User: The target is a glutathione S-transferase from Pseudomonas, and the binder is an 83-residue minibinder.

Target sequence: MKLFVSSTSPFARIVRILLQEKHIAHEQLMVDPWACPPALIEANPACKVPTLVTGDLSISNSLFIAQYLESAYPDRALPPVTAAELAQTALAFELIEAFASIIIGRRSRDDFDVSPVGLRRRETLIEGLQRLNSTAPVFDNDSTLRMVHIVVVVLVDALRFRFGDAEWVPDIARLDALARRLNQRPAFLTTRPLL

Starting binder: GDDDDDDGGGGQRRPTKNETPAEKIERFFENFAQILKLILEVYAEKFADPDLDPADVAAEFKEALELFFEDFAARLKVLLENL

Predicted complex (target, then binder):
Amino acid sequence: MKLFVSSTSPFARIVRILLQEKHIAHEQLMVDPWACPPALIEANPACKVPTLVTGDLSISNSLFIAQYLESAYPDRALPPVTAAELAQTALAFELIEAFASIIIGRRSRDDFDVSPVGLRRRETLIEGLQRLNSTAPVFDNDSTLRMVHIVVVVLVDALRFRFGDAEWVPDIARLDALARRLNQRPAFLTTRPLL
Amino acid sequence: GDDDDDDGGGGQRRPTKNETPAEKIERFFENFAQILKLILEVYAEKFADPDLDPADVAAEFKEALELFFEDFAARLKVLLENL
């Protein structure tokens, strides 16, 4: 089993954490997706990470990879998802997409963040982060790790890595605390954004 | 969707348009050192915690270092291929 990743992709980090927390043996292939290396194109014509290669199958998209891992390794499945938990997870994922849209948009314009599209994505992040923080997922000593924890922490770490303490970032103390707690786990700690 | 391709920078040291090979190498090692420092700080705190079993902490620390150095080797390979 091989996983194509980049060092700072939040979507790839979701899958890296899942594989490590589930103790699934794999080879990690670190690539630059923007260079469209031949090995990545062959596995995924969209040149995107994450891309999982298992046997004769190539599975792209972090959500479909997560679904594949749950069905392929049912003895290592995460706890069942509640409807409320699914809604929180979906919102967190939408915020990762809004974040990624800004970062990708910077490649086309130096001032993308303050363009009409960039400001719309920022507005989505502000409103979504406040909503997530108001009903923040809890992880204490009695908690079992669930998908909502992974996606929220990945979002928070990506946000803090790229925007830090920017004035427009709302007060998200509960989400920050969740990230600090879960970032003490090996799978989260060793996959933090670096570059 | 999964158009999650990051431009390989942010928060810490970001690439610049005219980055020399020496500057790329410097940025890589600075960022590597920052995460290693974080790992050491986390495990220093865990080893000092009287409620944690030192043997369990040592095993977890070993796992964290192994994952981190494996990741370092993979990132270094990508850096050298793109100098």
């Amino acid at each position: 089993m091989k996983l194509f990743v980049s060092s700072t992709s939040p979507f790839a980090r979701i899958v890296r954490i899942l594989l490590q927390e589930k103790h699934i043996a794999h080879e990690q292939l670190m690539v630059d997706p923007w260079a469209c290396p031949p090995a990545l194109i062959e596995a995924n014509p969209a040149c995107k990470v994450p891309t999982l290669v298992t046997g004769d199958l190539s599975i792209s998209n972090s959500l479909f990879i997560a679904q594949y891992l749950e069905s392929a390794y049912p003895d290592r499945a995460l706890p069942p998802v509640t409807a409320a938990e699914l809604a929180q997870t979906a919102l967190a994922f939408e915020l990762i997409e809004a974040f990624a849209s800004i970062i990708i948009g910077r490649r086309s314009r130096d001032d993308f963040d303050v363009s009409p599209v960039g400001l719309r994505r920022r507005e989505t992040l502000i409103e979504g982060l406040q909503r997530l923080n108001s009903t923040a997922p809890v992880f204490d000593n009695d908690s079992t790790l669930r998908m909502v924890h992974i996606v929220v922490v990945v979002l928070v770490d990506a946000l803090r890595f790229r925007f830090g303490d920017a004035e427009w970032v709302p007060d998200i103390a509960r989400l920050d605390a969740l990230a600090r707690r879960l970032n003490q786990r090996p799978a989260f700690l060793t996959t933090r954004p670096l570059l | 969707g999964d158009d999650d391709d990051d431009d390989g920078g942010g928060g810490q040291r970001r690439p610049t348009k005219n980055e020399t090979p020496a500057e790329k190498i410097e940025r890589f090692f600075e960022n590597f050192a920052q995460i290693l420092k974080l790992i050491l700080e986390v495990y220093a705190e865990k080893f000092a915690d009287p409620d944690l079993d030192p043997a369990d902490v040592a095993a977890e620390f070993k796992e964290a270092l192994e994952l981190f150095f494996e990741d370092f080797a993979a990132r270094l390979k990508v850096l050298l291929e793109n100098l």

Where does the binder sit?

Expert: Its two helices lie across a site that includes the target's Arg16, Gln28 and Met30 and its C-terminal stretch from Gln184 onward. The binder's long N-terminal loop reaches beyond that patch. All structures and binding effects here are computed, not measured. Each mutant is compared with the reference, meaning the best design so far.

User: Binder Asp5, in the loop, only grazes target Trp34. If the binder carries D5E, does predicted binding get stronger?

Expert: No, it is predicted to stay about the same. Glu5 finds no lasting partner, so the longer acid apparently has nothing to exploit. The start remains the reference.

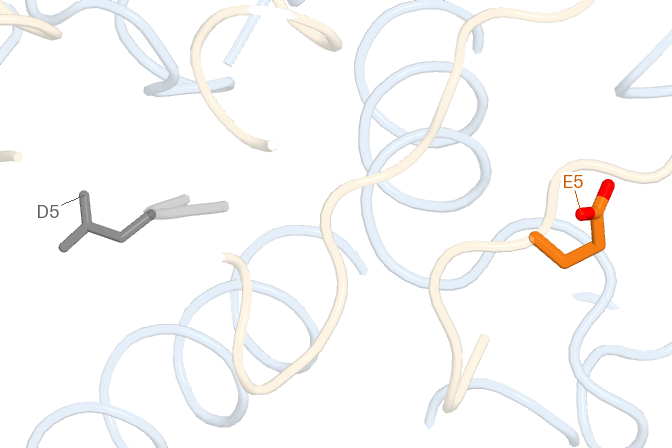
D5E is overlaid on the new pose, with the old side chain gray and the new one orange; target residues, otherwise blue, are too distant to appear. These views use one predicted model apiece and draw its polar contacts as dashes; a bond that most other predictions lack is treated as absent in the text.

User: Binder Val78, in helix 2, rests against target Met30. Is complex formation favoured or disfavoured by V78K?

Expert: Neither, by prediction, so valine stays. Lys78 still meets Met30, probably through its hydrocarbon stem. The pose shifts, and some contacts with target Gln184 and Leu194 disappear.

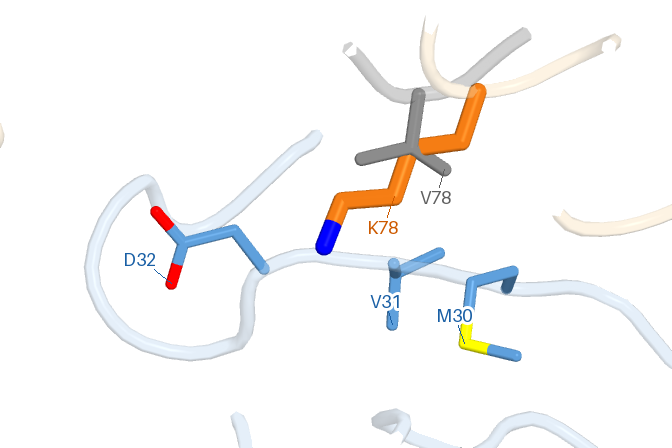
V78K is shown with target Met30, Val31 and Asp32.

User: Binder Asp3, in the loop, touches target Ile104. What is the expected binding outcome of D3F?

Expert: Probably unchanged binding, and the reference stands. Phe3 holds no consistent contact. In a shifted pose, binder Gln12 and Arg14 gain contacts while binder Lys46 and Leu67 lose some, changes that may cancel out.

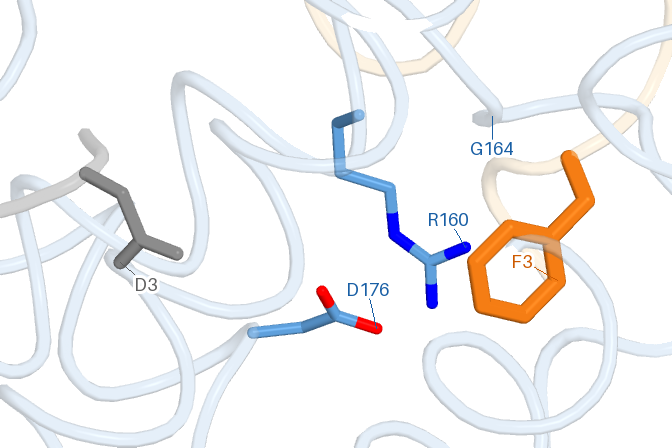
D3F is overlaid on the new pose, with target Arg160, Gly164 and Asp176.

User: Back at binder Val78, against target Met30, report the expected outcome of V78F relative to the reference.

Expert: Likely much improved, and this mutant becomes the reference. Phe78 spreads over target Met30, Val31 and Asp32. The pose shifts, bringing binder Ala74 against target Gln28 and parting binder Asn31 and Arg75 from target Leu194. A broad ring plausibly covers this patch better than short valine or slender, charged lysine.

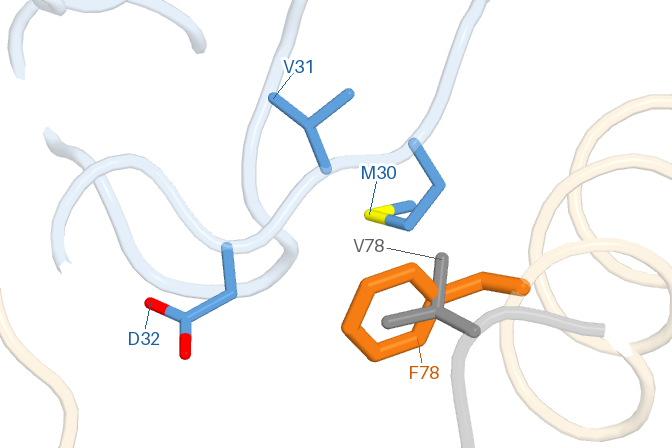
V78F is shown with target Met30, Val31 and Asp32.

User: Binder Lys46, in helix 1, leans on target Gln184 and hydrogen-bonds to its backbone. Does K46F strengthen predicted binding?

Expert: No, modelled binding stays about the same, and lysine is retained. Phe46 touches Gln184 but cannot make the hydrogen bond. The shifted pose adds contacts with target Pro193 and Leu195, which may compensate.

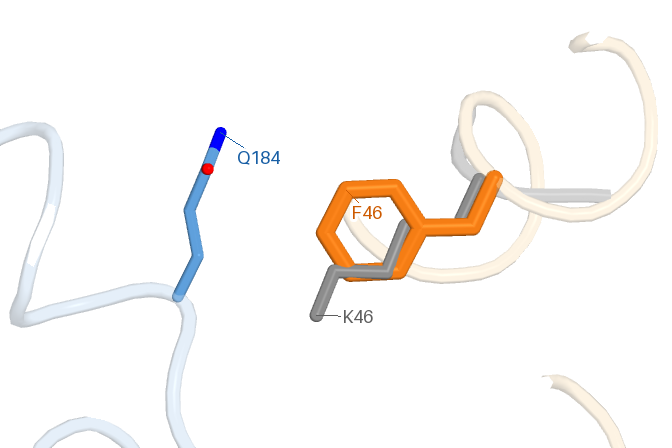
K46F is shown with target Gln184.

User: Binder Asp71, in helix 2, forms a salt bridge with target Arg16 and a hydrogen bond with target Gln28. Does D71E favour or disfavour the complex?

Expert: Neither is predicted, so aspartate stays. Glu71 preserves both interactions, suggesting that the carboxylate matters more than its reach. The pose adjusts, gaining contacts with target Pro193 and Leu195 and losing that between binder Ala74 and target Gln28.

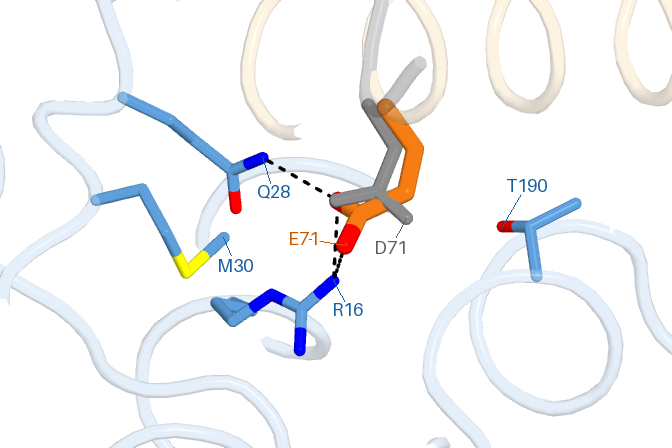
D71E is shown with target Arg16, Gln28, Met30 and Thr190.

User: Binder Asp2, in the loop, now just brushes target Phe11, Lys48 and Asn61. What is the expected outcome of D2L?

Expert: Probably unchanged binding, and the replacement is set aside. Leu2 settles nowhere on the target, perhaps because this glycine- and aspartate-rich end is too mobile to anchor it.

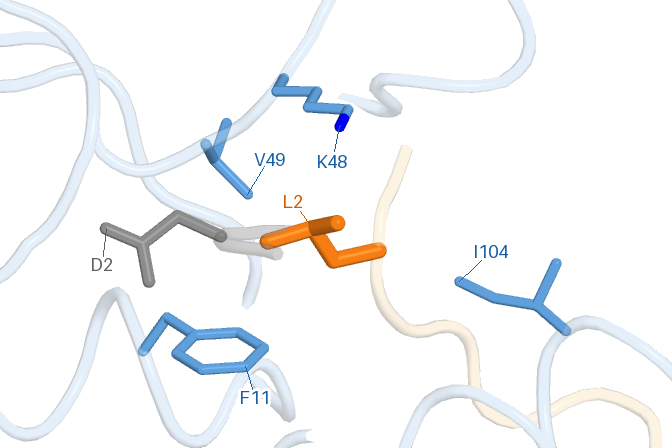
D2L is overlaid on the new pose, with target Phe11, Lys48, Val49 and Ile104.

User: Binder Ile35, in helix 1, sits against target Leu194. Report the expected outcome of I35L.

Expert: Likely improved relative to the reference, so it is carried forward with V78F. Leu35 keeps the same partner, and its different branching may fit better or suit the helix. Elsewhere, binder Asp4 meets target Pro33, binder Asp6 pairs with target Arg107, and binder Arg75 hydrogen-bonds to the backbone of target Ser7.

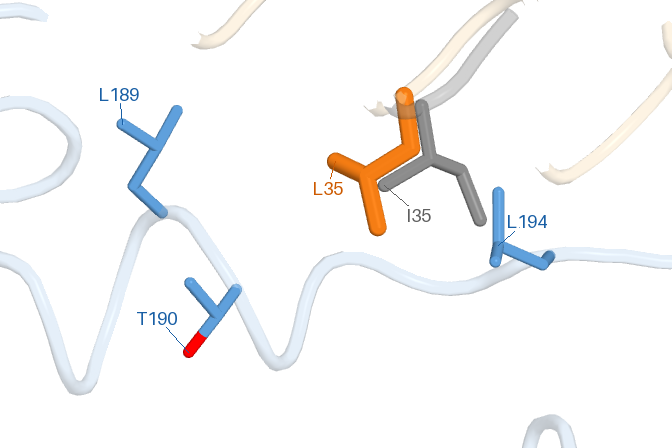
I35L is shown with target Leu189, Thr190 and Leu194.

User: Binder Gln12, in the loop, touches target Phe161 and Leu195. With Q12S, does predicted binding get stronger?

Expert: No, it is expected to stay level, and glutamine remains. Ser12 touches target Leu194 and hydrogen-bonds to the backbone of target Leu195, apparently an even trade.

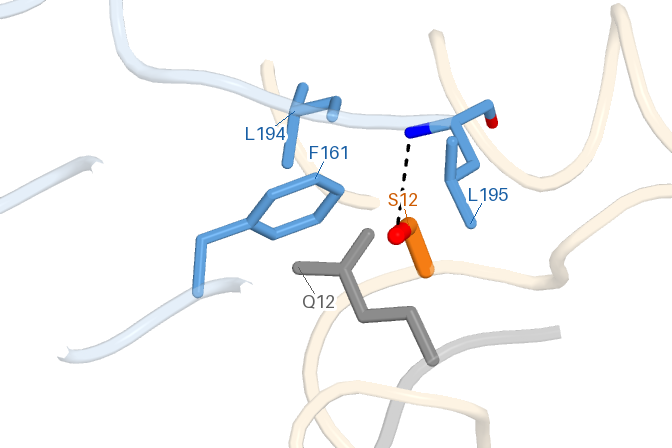
Q12S is overlaid on the new pose, with target Phe161, Leu194 and Leu195.

User: Binder Asn31, in helix 1, hydrogen-bonds to the backbone of target Leu195. Is complex formation favoured or disfavoured by N31L?

Expert: Neither; predicted formation is unaffected, and the reference holds. Leu31 lies against Leu195, so nonpolar contact may make up for the missing hydrogen bond.

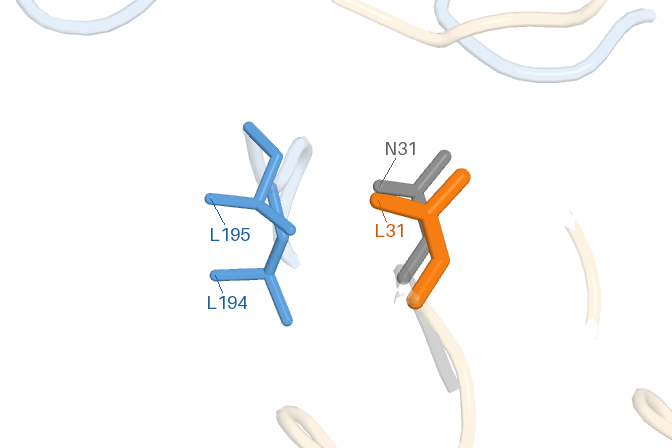
N31L is shown with target Leu194 and Leu195.

User: What is the expected outcome of N31M, replacing that same asparagine bonded to target Leu195?

Expert: Probably unchanged binding, so asparagine stays. Met31 also rests on Leu195, while binder Lys46 loses its packing against target Gln184. Flexible methionine seems to offer no more here than leucine does.

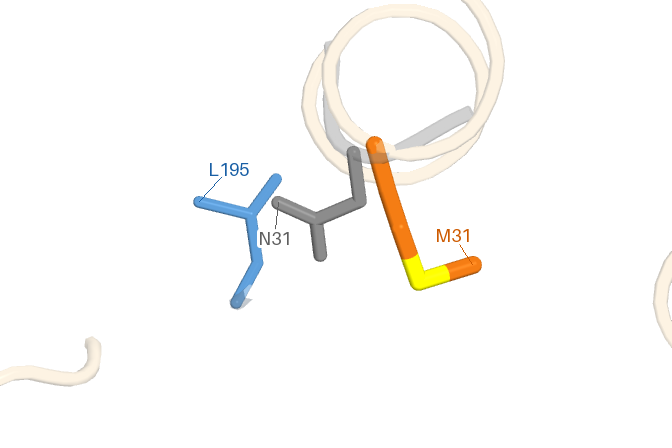
N31M is shown with target Leu195.

User: Returning to binder Gln12, beside target Phe161 and Leu195, report the expected outcome of Q12R.

Expert: Likely comparable to the reference, which is retained. Arg12 keeps Leu195 but leaves Phe161, and the contacts of binder Asp4 and Asp6 with target Pro33 and Arg107 lapse. With serine also neutral, this position appears tolerant of both size and charge.

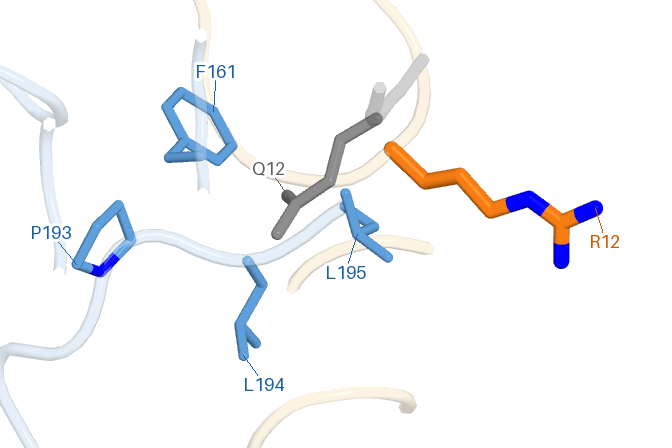
Q12R is shown with target Phe161, Pro193, Leu194 and Leu195.

User: Binder Phe32, in helix 1, presses on target Leu194. If the binder carries F32N, does predicted binding get stronger?

Expert: Yes, it is predicted to get stronger, and this mutant becomes the reference. Asn32 only skims Leu194. The pose shifts, and binder Asp4, Asp6 and Arg75 lose the interactions that arrive with I35L. The contacts do not explain the gain, though removing the bulky ring might let the helices settle better.

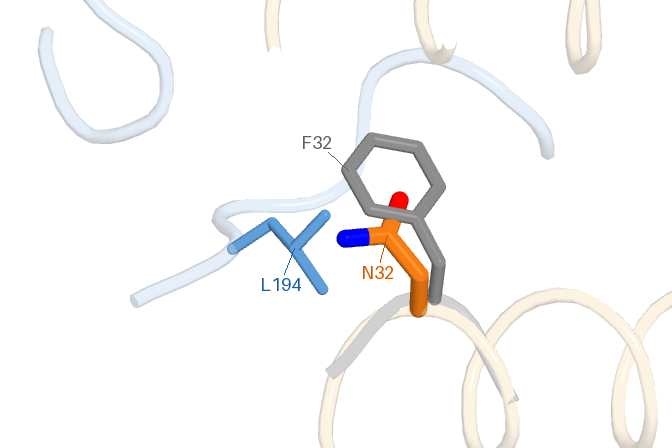
F32N is shown with target Leu194.

User: Binder Leu40, in helix 1, has no lasting contact with the target. Does L40F favour or disfavour the complex?

Expert: Neither, in the prediction, so leucine stays. Phe40 is likewise out of contact, which probably leaves the ring little to contribute. Binder Arg75 also parts from target Met30.

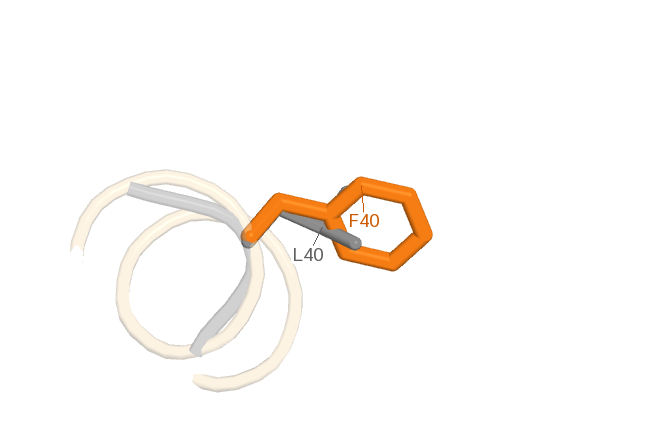
L40F is shown with no target residue near enough to draw.

User: Binder Ile39, in helix 1, lies against target Leu189. What is the expected outcome of I39L?

Expert: Probably unchanged binding, and isoleucine is kept. Leu39 still meets Leu189, and binder Val42 gains contact with target Gln184. Unlike binder position 35, this one seems to suit both isomers equally.

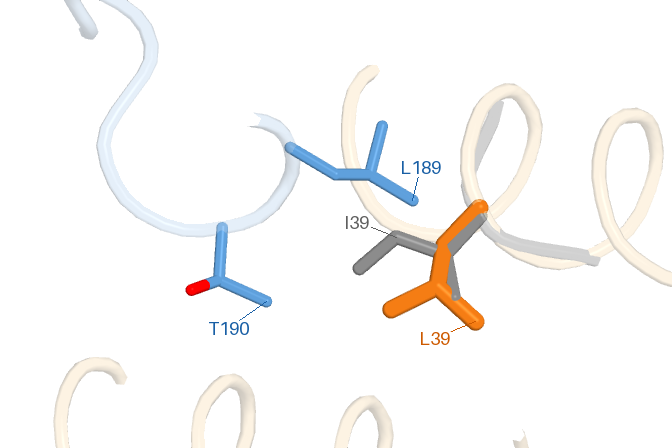
I39L is shown with target Leu189 and Thr190.

User: Which design ranks best overall?

Expert: The mutant combining V78F, I35L and F32N. Its predicted binding is far better than that of the start, and its interface is modelled with confidence.

Final sequence: GDDDDDDGGGGQRRPTKNETPAEKIERFFENNAQLLKLILEVYAEKFADPDLDPADVAAEFKEALELFFEDFAARLKFLLENL

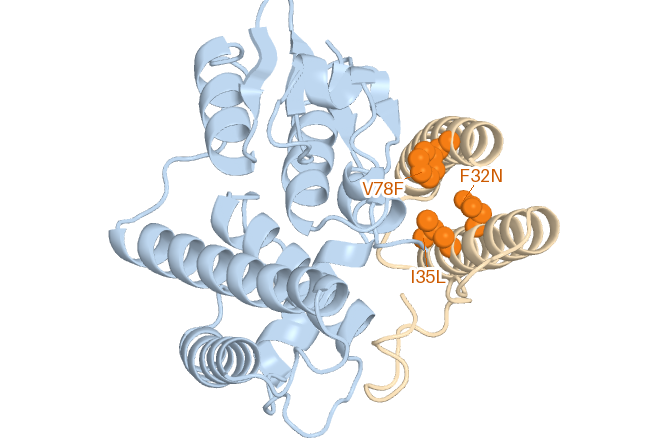
The final complex has the target in pale blue and the binder in pale orange, with the side chains from V78F, I35L and F32N as orange spheres.

User: What does this target want from a binder?

Expert: The predictions favour two helices with mostly nonpolar contacts, supported by polar ones. On helix 2, the clearest preference is phenylalanine at binder position 78, covering target Met30 through Asp32. Either acid at binder position 71 engages target Arg16 and Gln28. Binder Glu60, Glu63, Ala64 and Leu67 gather around target Pro186, although no replacement tests them.

On helix 1, the predictions favour leucine at binder position 35 against target Leu194, and asparagine over phenylalanine at binder position 32. Binder Leu38, Ile39 and Val42 give target Leu189 an aliphatic surface, with leucine serving equally at 39. Binder positions 31 and 46 accept either their hydrogen-bonding residues or the nonpolar ones tried.

The predictions argue against keeping a bulky ring at binder position 32 or adding hydrophobic groups indiscriminately, since those at binder positions 2, 3 and 40 find no steady partner. They also give little reason to rely on the binder's N-terminal loop, where contacts come and go and no replacement tried improves expected binding.